A bulky tryptophan sits in a loop of the target, at a site that mixes leucines with polar and charged side chains. The target is an AlpA family transcriptional regulator from Morganellaceae, possibly just one domain of it. Every structure and binding outcome here comes from a computer model, with no experiment behind it.

Target sequence: MLIRKVEIENKDDINQEVAMKKETNLLVDMKYITECTKMTDKWFYALIKKGQFPKPIKLGRSSRWWLSDIHDWISSQQEGARHD

Starting minibinder: SEEAEEEVAEDAEEALLELAEKLGLSPEEKAEMVKAVYASNVRLLKRVHRDYQRKKRSGRASPRDLRMLRRPMRILRLYIKRLGRLIMRMAAQ

Modelled complex:
């Protein structure tokens, strides 16, 4: 009931991804990501296919990402994040 | 730019409300979600700020790297402000 697990399993990816997110914050789009990183959208979609970049939340025709996931991804690419 | 950052925050608010609609939330559930998102963004802002201070003190971050952390902090402040106003509007209904 508190977790819409059954409803998510019967719904599209948007419900599943939202229910699994432990932190919900600012949603950004690909334009934000490409402007921030100076990489192309094709580059990121290739990484998504390889499982090396967070999967988007689909909102109608647009793809969105949580800013926290983007921040964590950037940090991991910079090799500055160490967790034992 | 300041206008571009405001547009990111405005778009994020619209996306959040679209998400609430797709989830079929009642007005009460929507208010609870917005409050939770508000709190989550305050925590994220604090985390990004802490990361910024750490990199600044380390002396190893380029000026460009530090600017890349300041931009999301500015956008988060704008978004938190928008969410606060939204919470107040929802409470008045």
């Amino acid at each position: 009931m508190l977790i819409r697990k059954v409803e998510i399993e019967n719904k599209d990816d948007i419900n599943q991804e939202v229910a699994m997110k432990k932190e919900t914050n600012l949603l950004v789009d690909m334009k934000y990501i490409t402007e921030c990183t100076k990489m192309t959208d094709k580059w990121f979609y290739a990484l998504i296919k390889k499982g090396q970049f967070p999967k988007p939340i689909k909102l109608g025709r647009s793809s969105r990402w949580w800013l926290s996931d983007i921040h964590d991804w950037i940090s991991s690419q910079q090799e500055g994040a160490r967790h034992d | 730019s300041e206008e571009a950052e405001e547009e990111v925050a405005e778009d994020a608010e619209e996306a959040l409300l679209e998400l609430a609609e797709k989830l079929g939330l009642s007005p009460e559930e929507k208010a609870e979600m917005v409050k939770a998102v508000y709190a989550s963004n305050v925590r994220l802002l604090k985390r990004v700020h802490r990361d910024y201070q750490r990199k600044k003190r380390s002396g190893r971050a380029s000026p460009r790297d530090l600017r890349m952390l300041r931009r999301p902090m500015r956008i988060l402040r704008l978004y938190i402000k928008r969410l606060g106003r939204l919470i107040m509007r929802m409470a008045a209904q």

The binder has 93 residues and meets the target with three helices. Each design changes the parent, the best binder so far, and is compared with it.

## Design 1: L44D+V48H

L44D+V48H is predicted to bind far worse. Both positions lie in binder helix 2, where L44 rests against target N25, L67 and S68, and V48 against target H71. The variant cannot be placed reliably. Burying aspartate costs it its surrounding water, a plausible penalty, though the histidine may contribute.

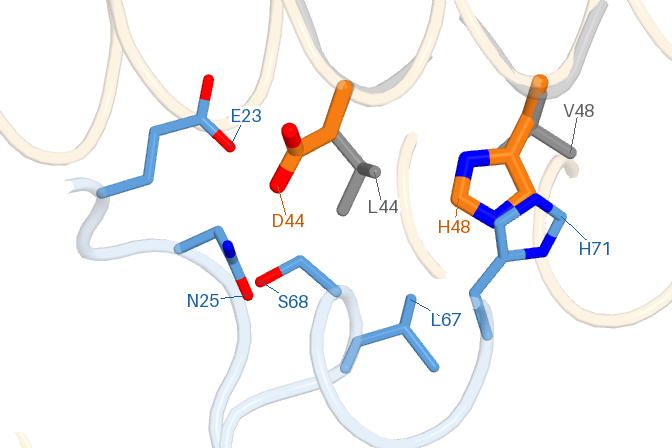
L44D+V48H laid onto the parent's pose near target N25, L67, S68 and H71, with old side chains gray, new ones orange and target residues blue. Here and below, any dashes link polar atoms that lie close in one sampled model; the text counts only contacts that most of the models share.

## Design 2: E18D+D65L

With E18D+D65L, predicted affinity is much lower. Binder E18, in helix 1, leans on target L59, while D65, in helix 3, only grazes target Q78. Aspartate shortens the first side chain and leucine strips the second of its polarity. Either could matter, and no trustworthy complex emerges to separate them.

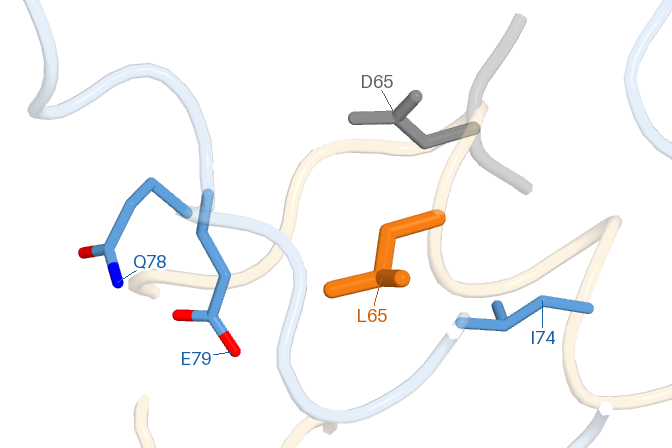
D65L beside target I74, Q78 and E79.

## Design 3: A15Y+S40N

A15Y+S40N is predicted to be strongly deleterious. In the parent, A15 of helix 1 lies against target L27, and S40 of helix 2 hydrogen-bonds to the backbone of target T24. The variant's pose is uncertain. Both replacements are larger and may crowd this target loop.

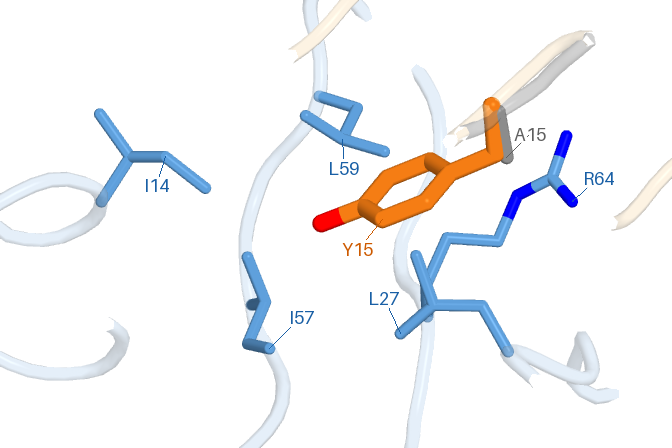
A15Y superimposed on the parent's pose, near target L27, L59 and R64.

## Design 4: A12Q+R47K

A12Q+R47K is much less likely to bind, by the model, which finds no convincing arrangement. Binder A12, in helix 1, touches target L26, and R47, in helix 2, forms a salt bridge with target D72. Glutamine may be too large and polar beside the leucine, while lysine keeps arginine's charge but loses its reach and forked hydrogen-bonding tip.

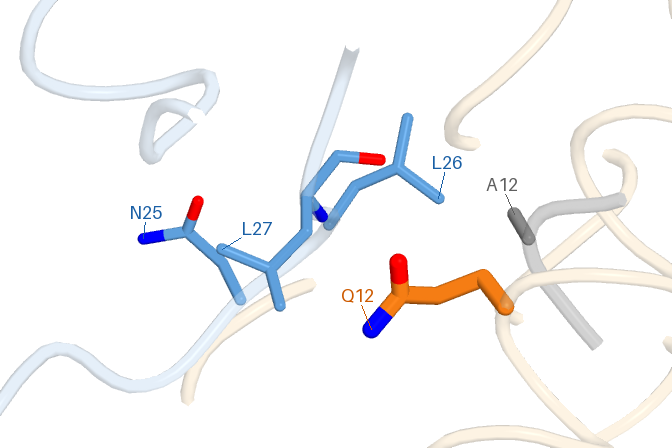
A12Q next to target N25, L26 and L27.

## Design 5: P72F+L76F

P72F+L76F is predicted to diminish binding sharply. In binder helix 3, P72 brushes target Y32 and L67, while L76 nestles against target L26 and L67. Two rigid rings a turn apart may overfill this hydrophobic patch, although the variant's placement is too doubtful to show a clash.

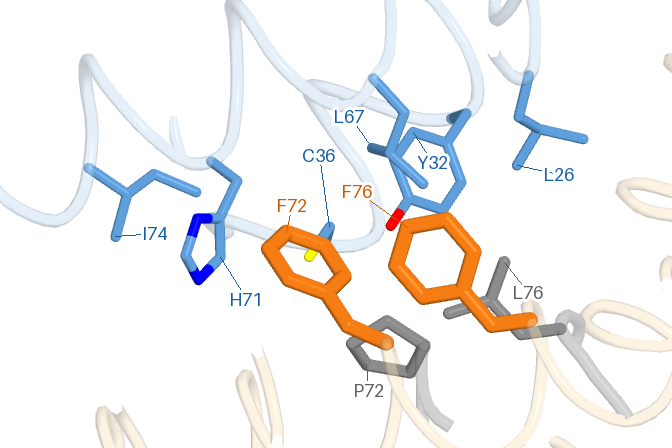
P72F+L76F with target L26, Y32, L67 and H71.

## Design 6: L23I+V48A

Predicted affinity is far lower for L23I+V48A. Binder L23, in helix 1, contacts target N15, and V48 contacts target H71. The variant has no dependable pose. Isoleucine moves a branch toward the backbone, while alanine offers the histidine ring less surface, so an innocuous-looking pair may still spoil the fit.

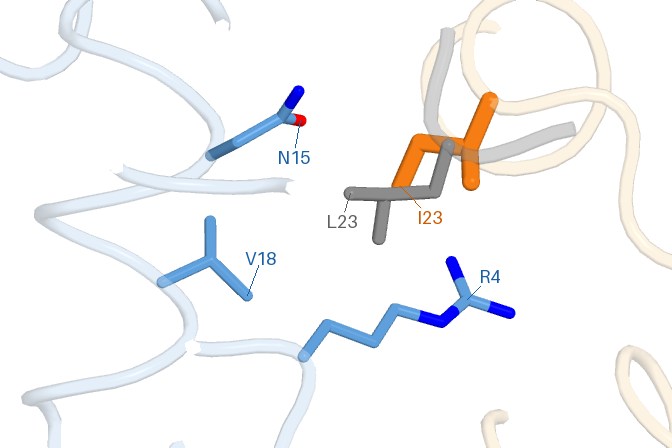
L23I overlaid on the parent's pose, beside target R4, N15 and V18.

## Design 7: E29P+L76W

E29P+L76W is predicted to bind much worse, and the model cannot settle on a complex. Binder E29 has no lasting target contact, but proline lacks a backbone hydrogen-bond donor and could disturb helix 2. Tryptophan may also be too bulky where binder L76 meets target L26 and L67.

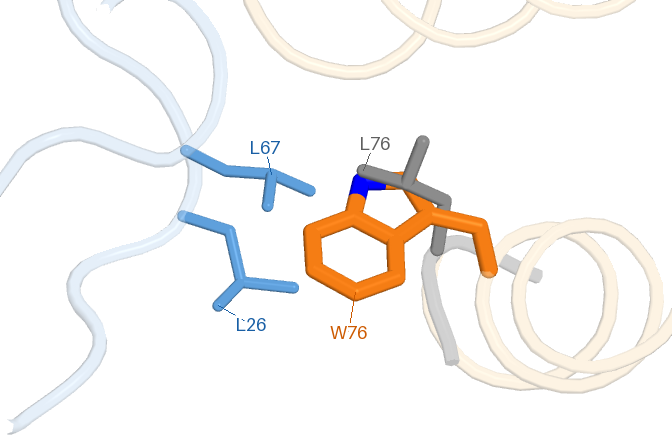
L76W placed on the parent's pose, facing target L26 and L67.

## Design 8: L23F+L44A

By the model, L23F+L44A is far less likely to bind. Phenylalanine adds bulk where binder L23 meets target N15, and alanine removes most of the side chain that spans target N25, L67 and S68. Lost packing at binder position 44 is a reasonable suspect, but the unresolved pose leaves it unconfirmed.

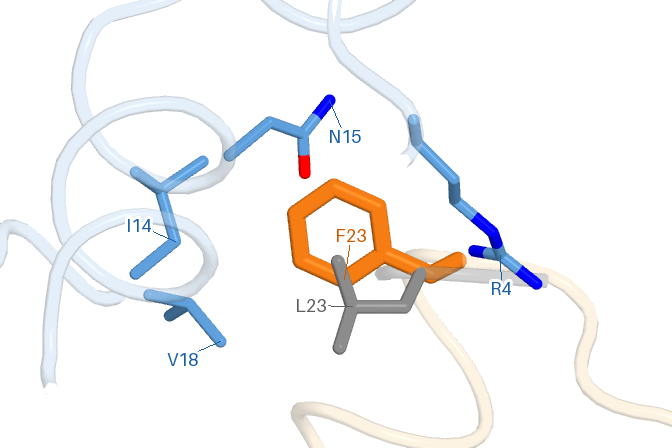
L23F laid onto the parent's pose near target I14, N15 and V18.

## Design 9: L19A+L25F

L19A+L25F is predicted to be highly deleterious. Binder L19, in helix 1, fits against target V18, L59 and the tryptophan W66, whereas binder L25 sits in a loop without steady target contact. No clear binding mode remains. Alanine probably leaves the hydrophobic cluster underfilled, though phenylalanine might also upset the binder's fold.

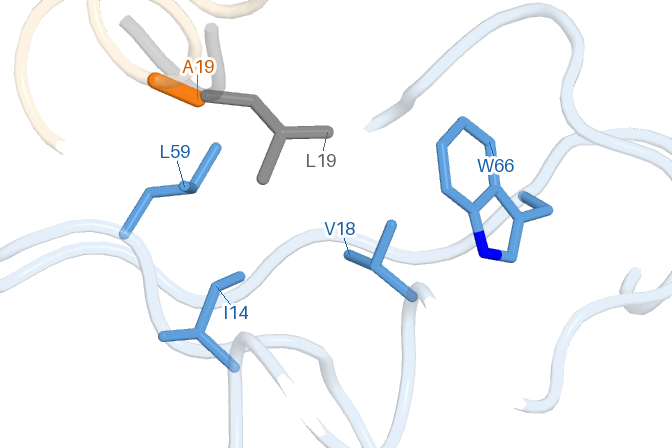
L19A superimposed on the parent's pose, with target V18, L59 and W66.

## Design 10: L25Q+N41L

For L25Q+N41L, predicted affinity is again much lower, with no reliable pose. Glutamine makes the binder's loop position polar. In helix 2, binder N41 lies against target N25 and hydrogen-bonds to the backbone of target L26. Leucine is similar in size, but its side chain cannot make that bond.

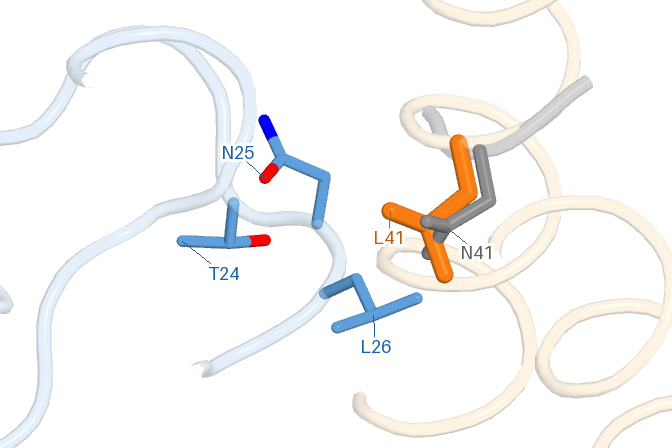
N41L overlaid on the parent's pose, beside target T24, N25 and L26.

## Design 11: L44Y

L44Y alone is predicted to diminish binding greatly. Tyrosine keeps the contact with target S68 but loses N25 and L67. Farther along helix 2, binder V48 and D51 let go of target H71, and binder K55 loses its hydrogen bond to target Q78. The large polar ring seems to pry this helix away.

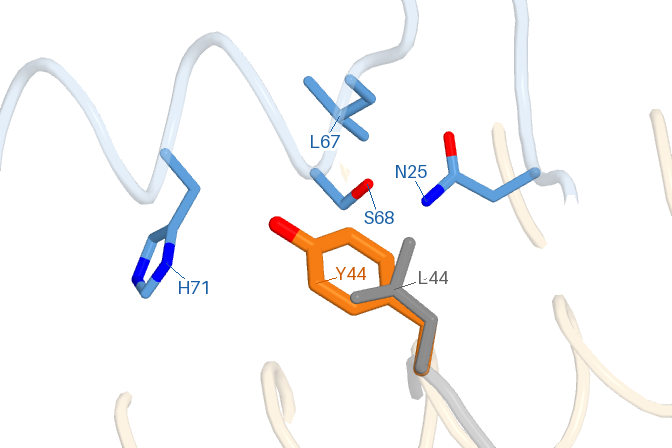
L44Y among target N25, L67, S68 and H71.

## Design 12: N41A

N41A is predicted to bind far worse, and its position on the target becomes uncertain. Alanine gives up the amide that bonds to the backbone of target L26, along with surface that meets target N25. This single change suggests that the asparagine anchors the binder, and that its loss could account for Design 10.

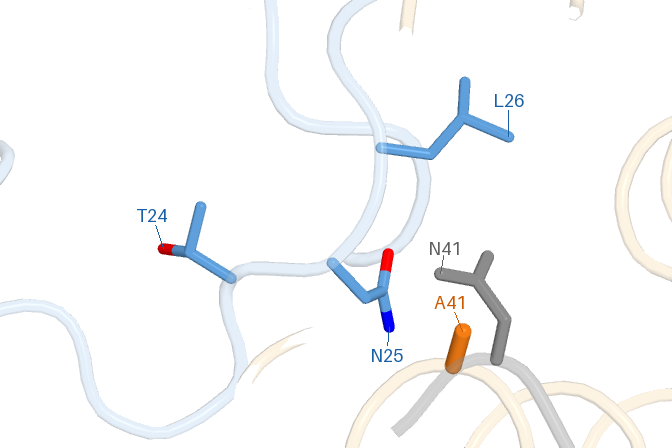
N41A facing target T24, N25 and L26.

## Design 13: K22F

K22F is predicted to boost binding. Binder K22, in helix 1, only skims target I14, N15, L59 and G60, whereas phenylalanine settles against I14 and L59. A ring suits these hydrophobic neighbours, which plausibly explains the gain in this setting. This design becomes the parent.

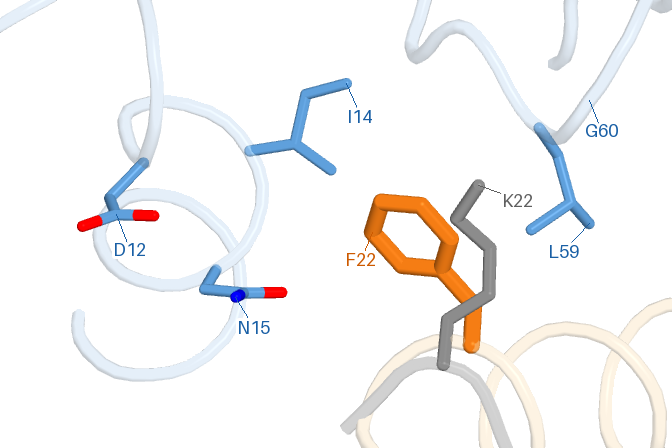
K22F with target I14, N15, L59 and G60.

## Design 14: L23Q+V48I

Predicted affinity is higher with L23Q+V48I. Glutamine gives up the contact with target N15, isoleucine keeps the one with target H71, and binder V37 loses touch with target N25. The contacts offer no clear explanation. Isoleucine may cover the histidine better, or glutamine may suit an exposed position, but neither is tested alone. Both changes carry forward.

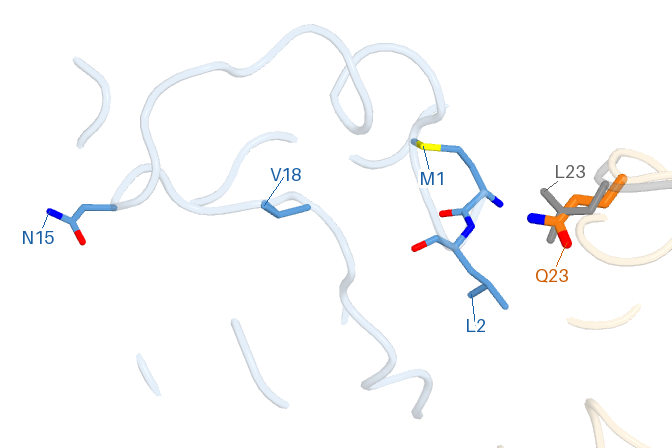
L23Q near target M1, L2, N15 and V18.

## Design 15: N41D+L44F

N41D+L44F is predicted to bind worse. Aspartate stays against target N25 but loses the bond to the L26 backbone, perhaps because it lacks asparagine's donor group. Phenylalanine keeps target L67 and S68 and trades N25 for E23 and H71. Touching more residues evidently need not mean a better fit. The parent stands.

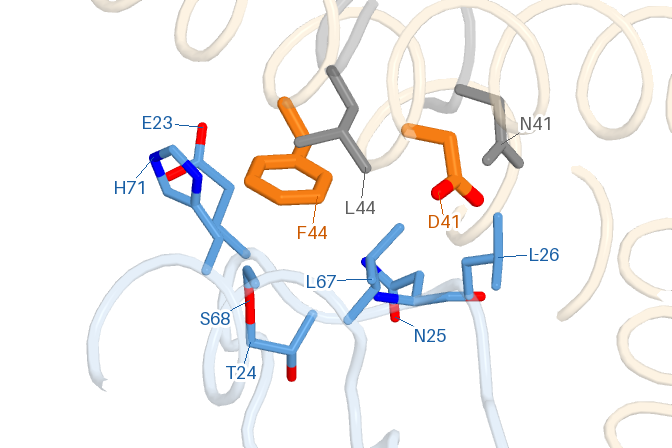
N41D+L44F with target E23, N25, L26, L67, S68 and H71.

## Design 16: L19M+K55E

L19M+K55E is much less likely to bind, by the model. Methionine touches target W66 in place of L59. In helix 2, binder K55 now only grazes target Q78, and glutamate instead pairs with target R82. Binder R71 also gains a salt bridge to target E35. These gains leave the outcome unexplained, though losing leucine's fit against L59 may outweigh them.

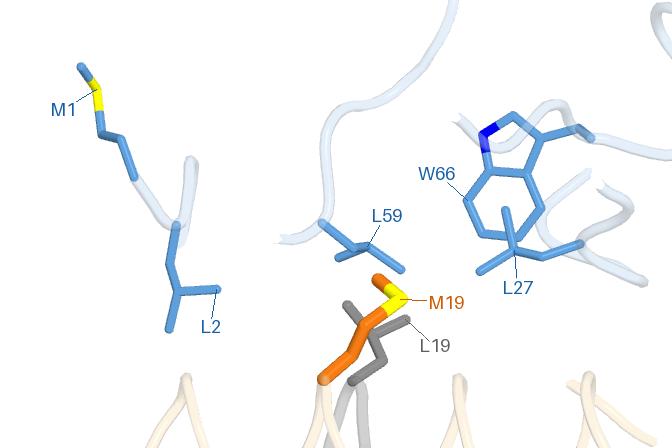
L19M beside target L27, L59 and W66.

## Design 17: F22K+V37H

F22K+V37H is predicted to be beneficial. In this parent, binder F22 no longer holds a steady contact, and the restored lysine lies against target L59. In helix 2, V37 only touches target T24, whereas histidine hydrogen-bonds to it and also reaches target N25. Binder R71 gains the salt bridge to target E35.

A polar ring seems well suited to this polar loop, though the two changes cannot be separated. Both pass into the new parent, showing that an earlier gain such as K22F is worth revisiting once its neighbours change.

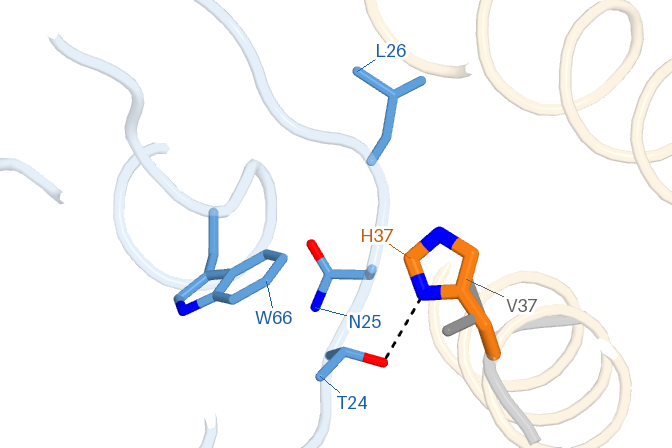
V37H near target T24, N25 and L26, with the parent laid onto the variant's pose.

## Design 18: L44K+L76Y

With L44K+L76Y, predicted affinity is far lower. Lysine retains only target S68, and tyrosine loses target L26 and L67. The binder shifts, taking its E18 and L19 off target L59 and breaking a hydrogen bond from its D65 to target Q78. Replacing both leucines that meet target L67 probably unseats the interface.

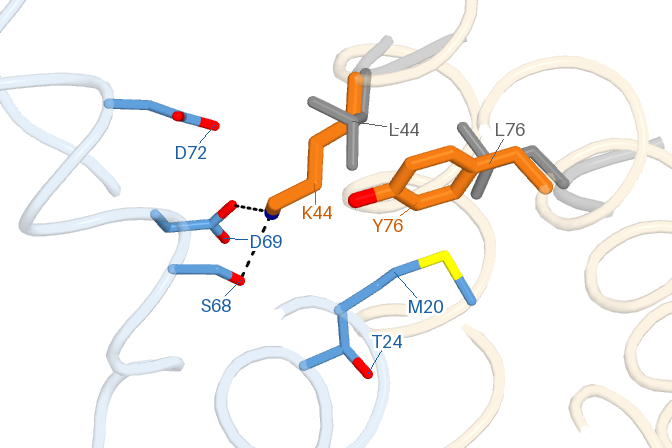
L44K+L76Y near target T24, S68 and D72, with the parent superimposed on the variant's pose.

## Design 19: L19H+R47M

L19H+R47M is predicted to diminish binding severely. Histidine loses the leucine's contact with target L59. Uncharged methionine cannot keep the salt bridge to target D72 and ends up against target R64, as the binder adopts a different pose. Either lost contact could have helped hold the original orientation.

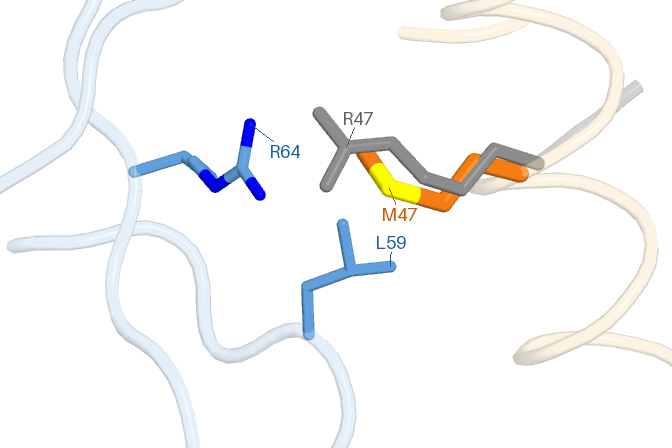
R47M with target L59 and R64, the parent overlaid on the variant's pose.

## What the predictions favor

Design 17 is the best overall, carrying L23Q+V37H+V48I relative to the start. It is predicted to bind far better than the starting binder, and its interface is modelled with confidence.

Final sequence: SEEAEEEVAEDAEEALLELAEKQGLSPEEKAEMVKAHYASNVRLLKRIHRDYQRKKRSGRASPRDLRMLRRPMRILRLYIKRLGRLIMRMAAQ

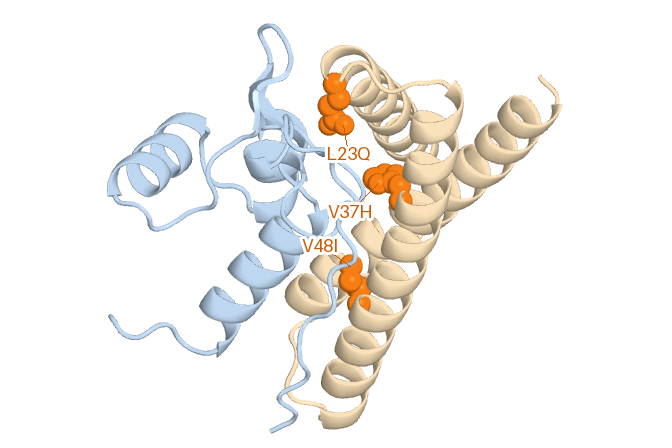
The final complex, with the target pale blue, the binder pale orange and side chains that differ from the start as orange spheres.

The clearest preferences, each backed by a single change, lie in binder helix 2. The predictions favor asparagine at 41, bonded to the backbone of target L26, and leucine at 44, fitted against target N25, L67 and S68.

The remaining evidence comes mostly from paired changes. For hydrophobic packing, it favors binder L19 against target L59, L76 against target L26 and L67, and I48 against target H71, with small alanines at 12 and 15 beside target L26 and L27. For polar contacts, it favors binder H37 at target T24 and R47 at target D72. Binder position 23 accepts glutamine without needing a target contact.

The predictions argue against removing the amide at binder position 41, placing charge or aromatic bulk at 44, putting rings at 76, or replacing the leucine at 19. By the model, this target wants closely fitted aliphatic side chains on its leucines and well-placed hydrogen-bonding groups along its T24 to L26 loop.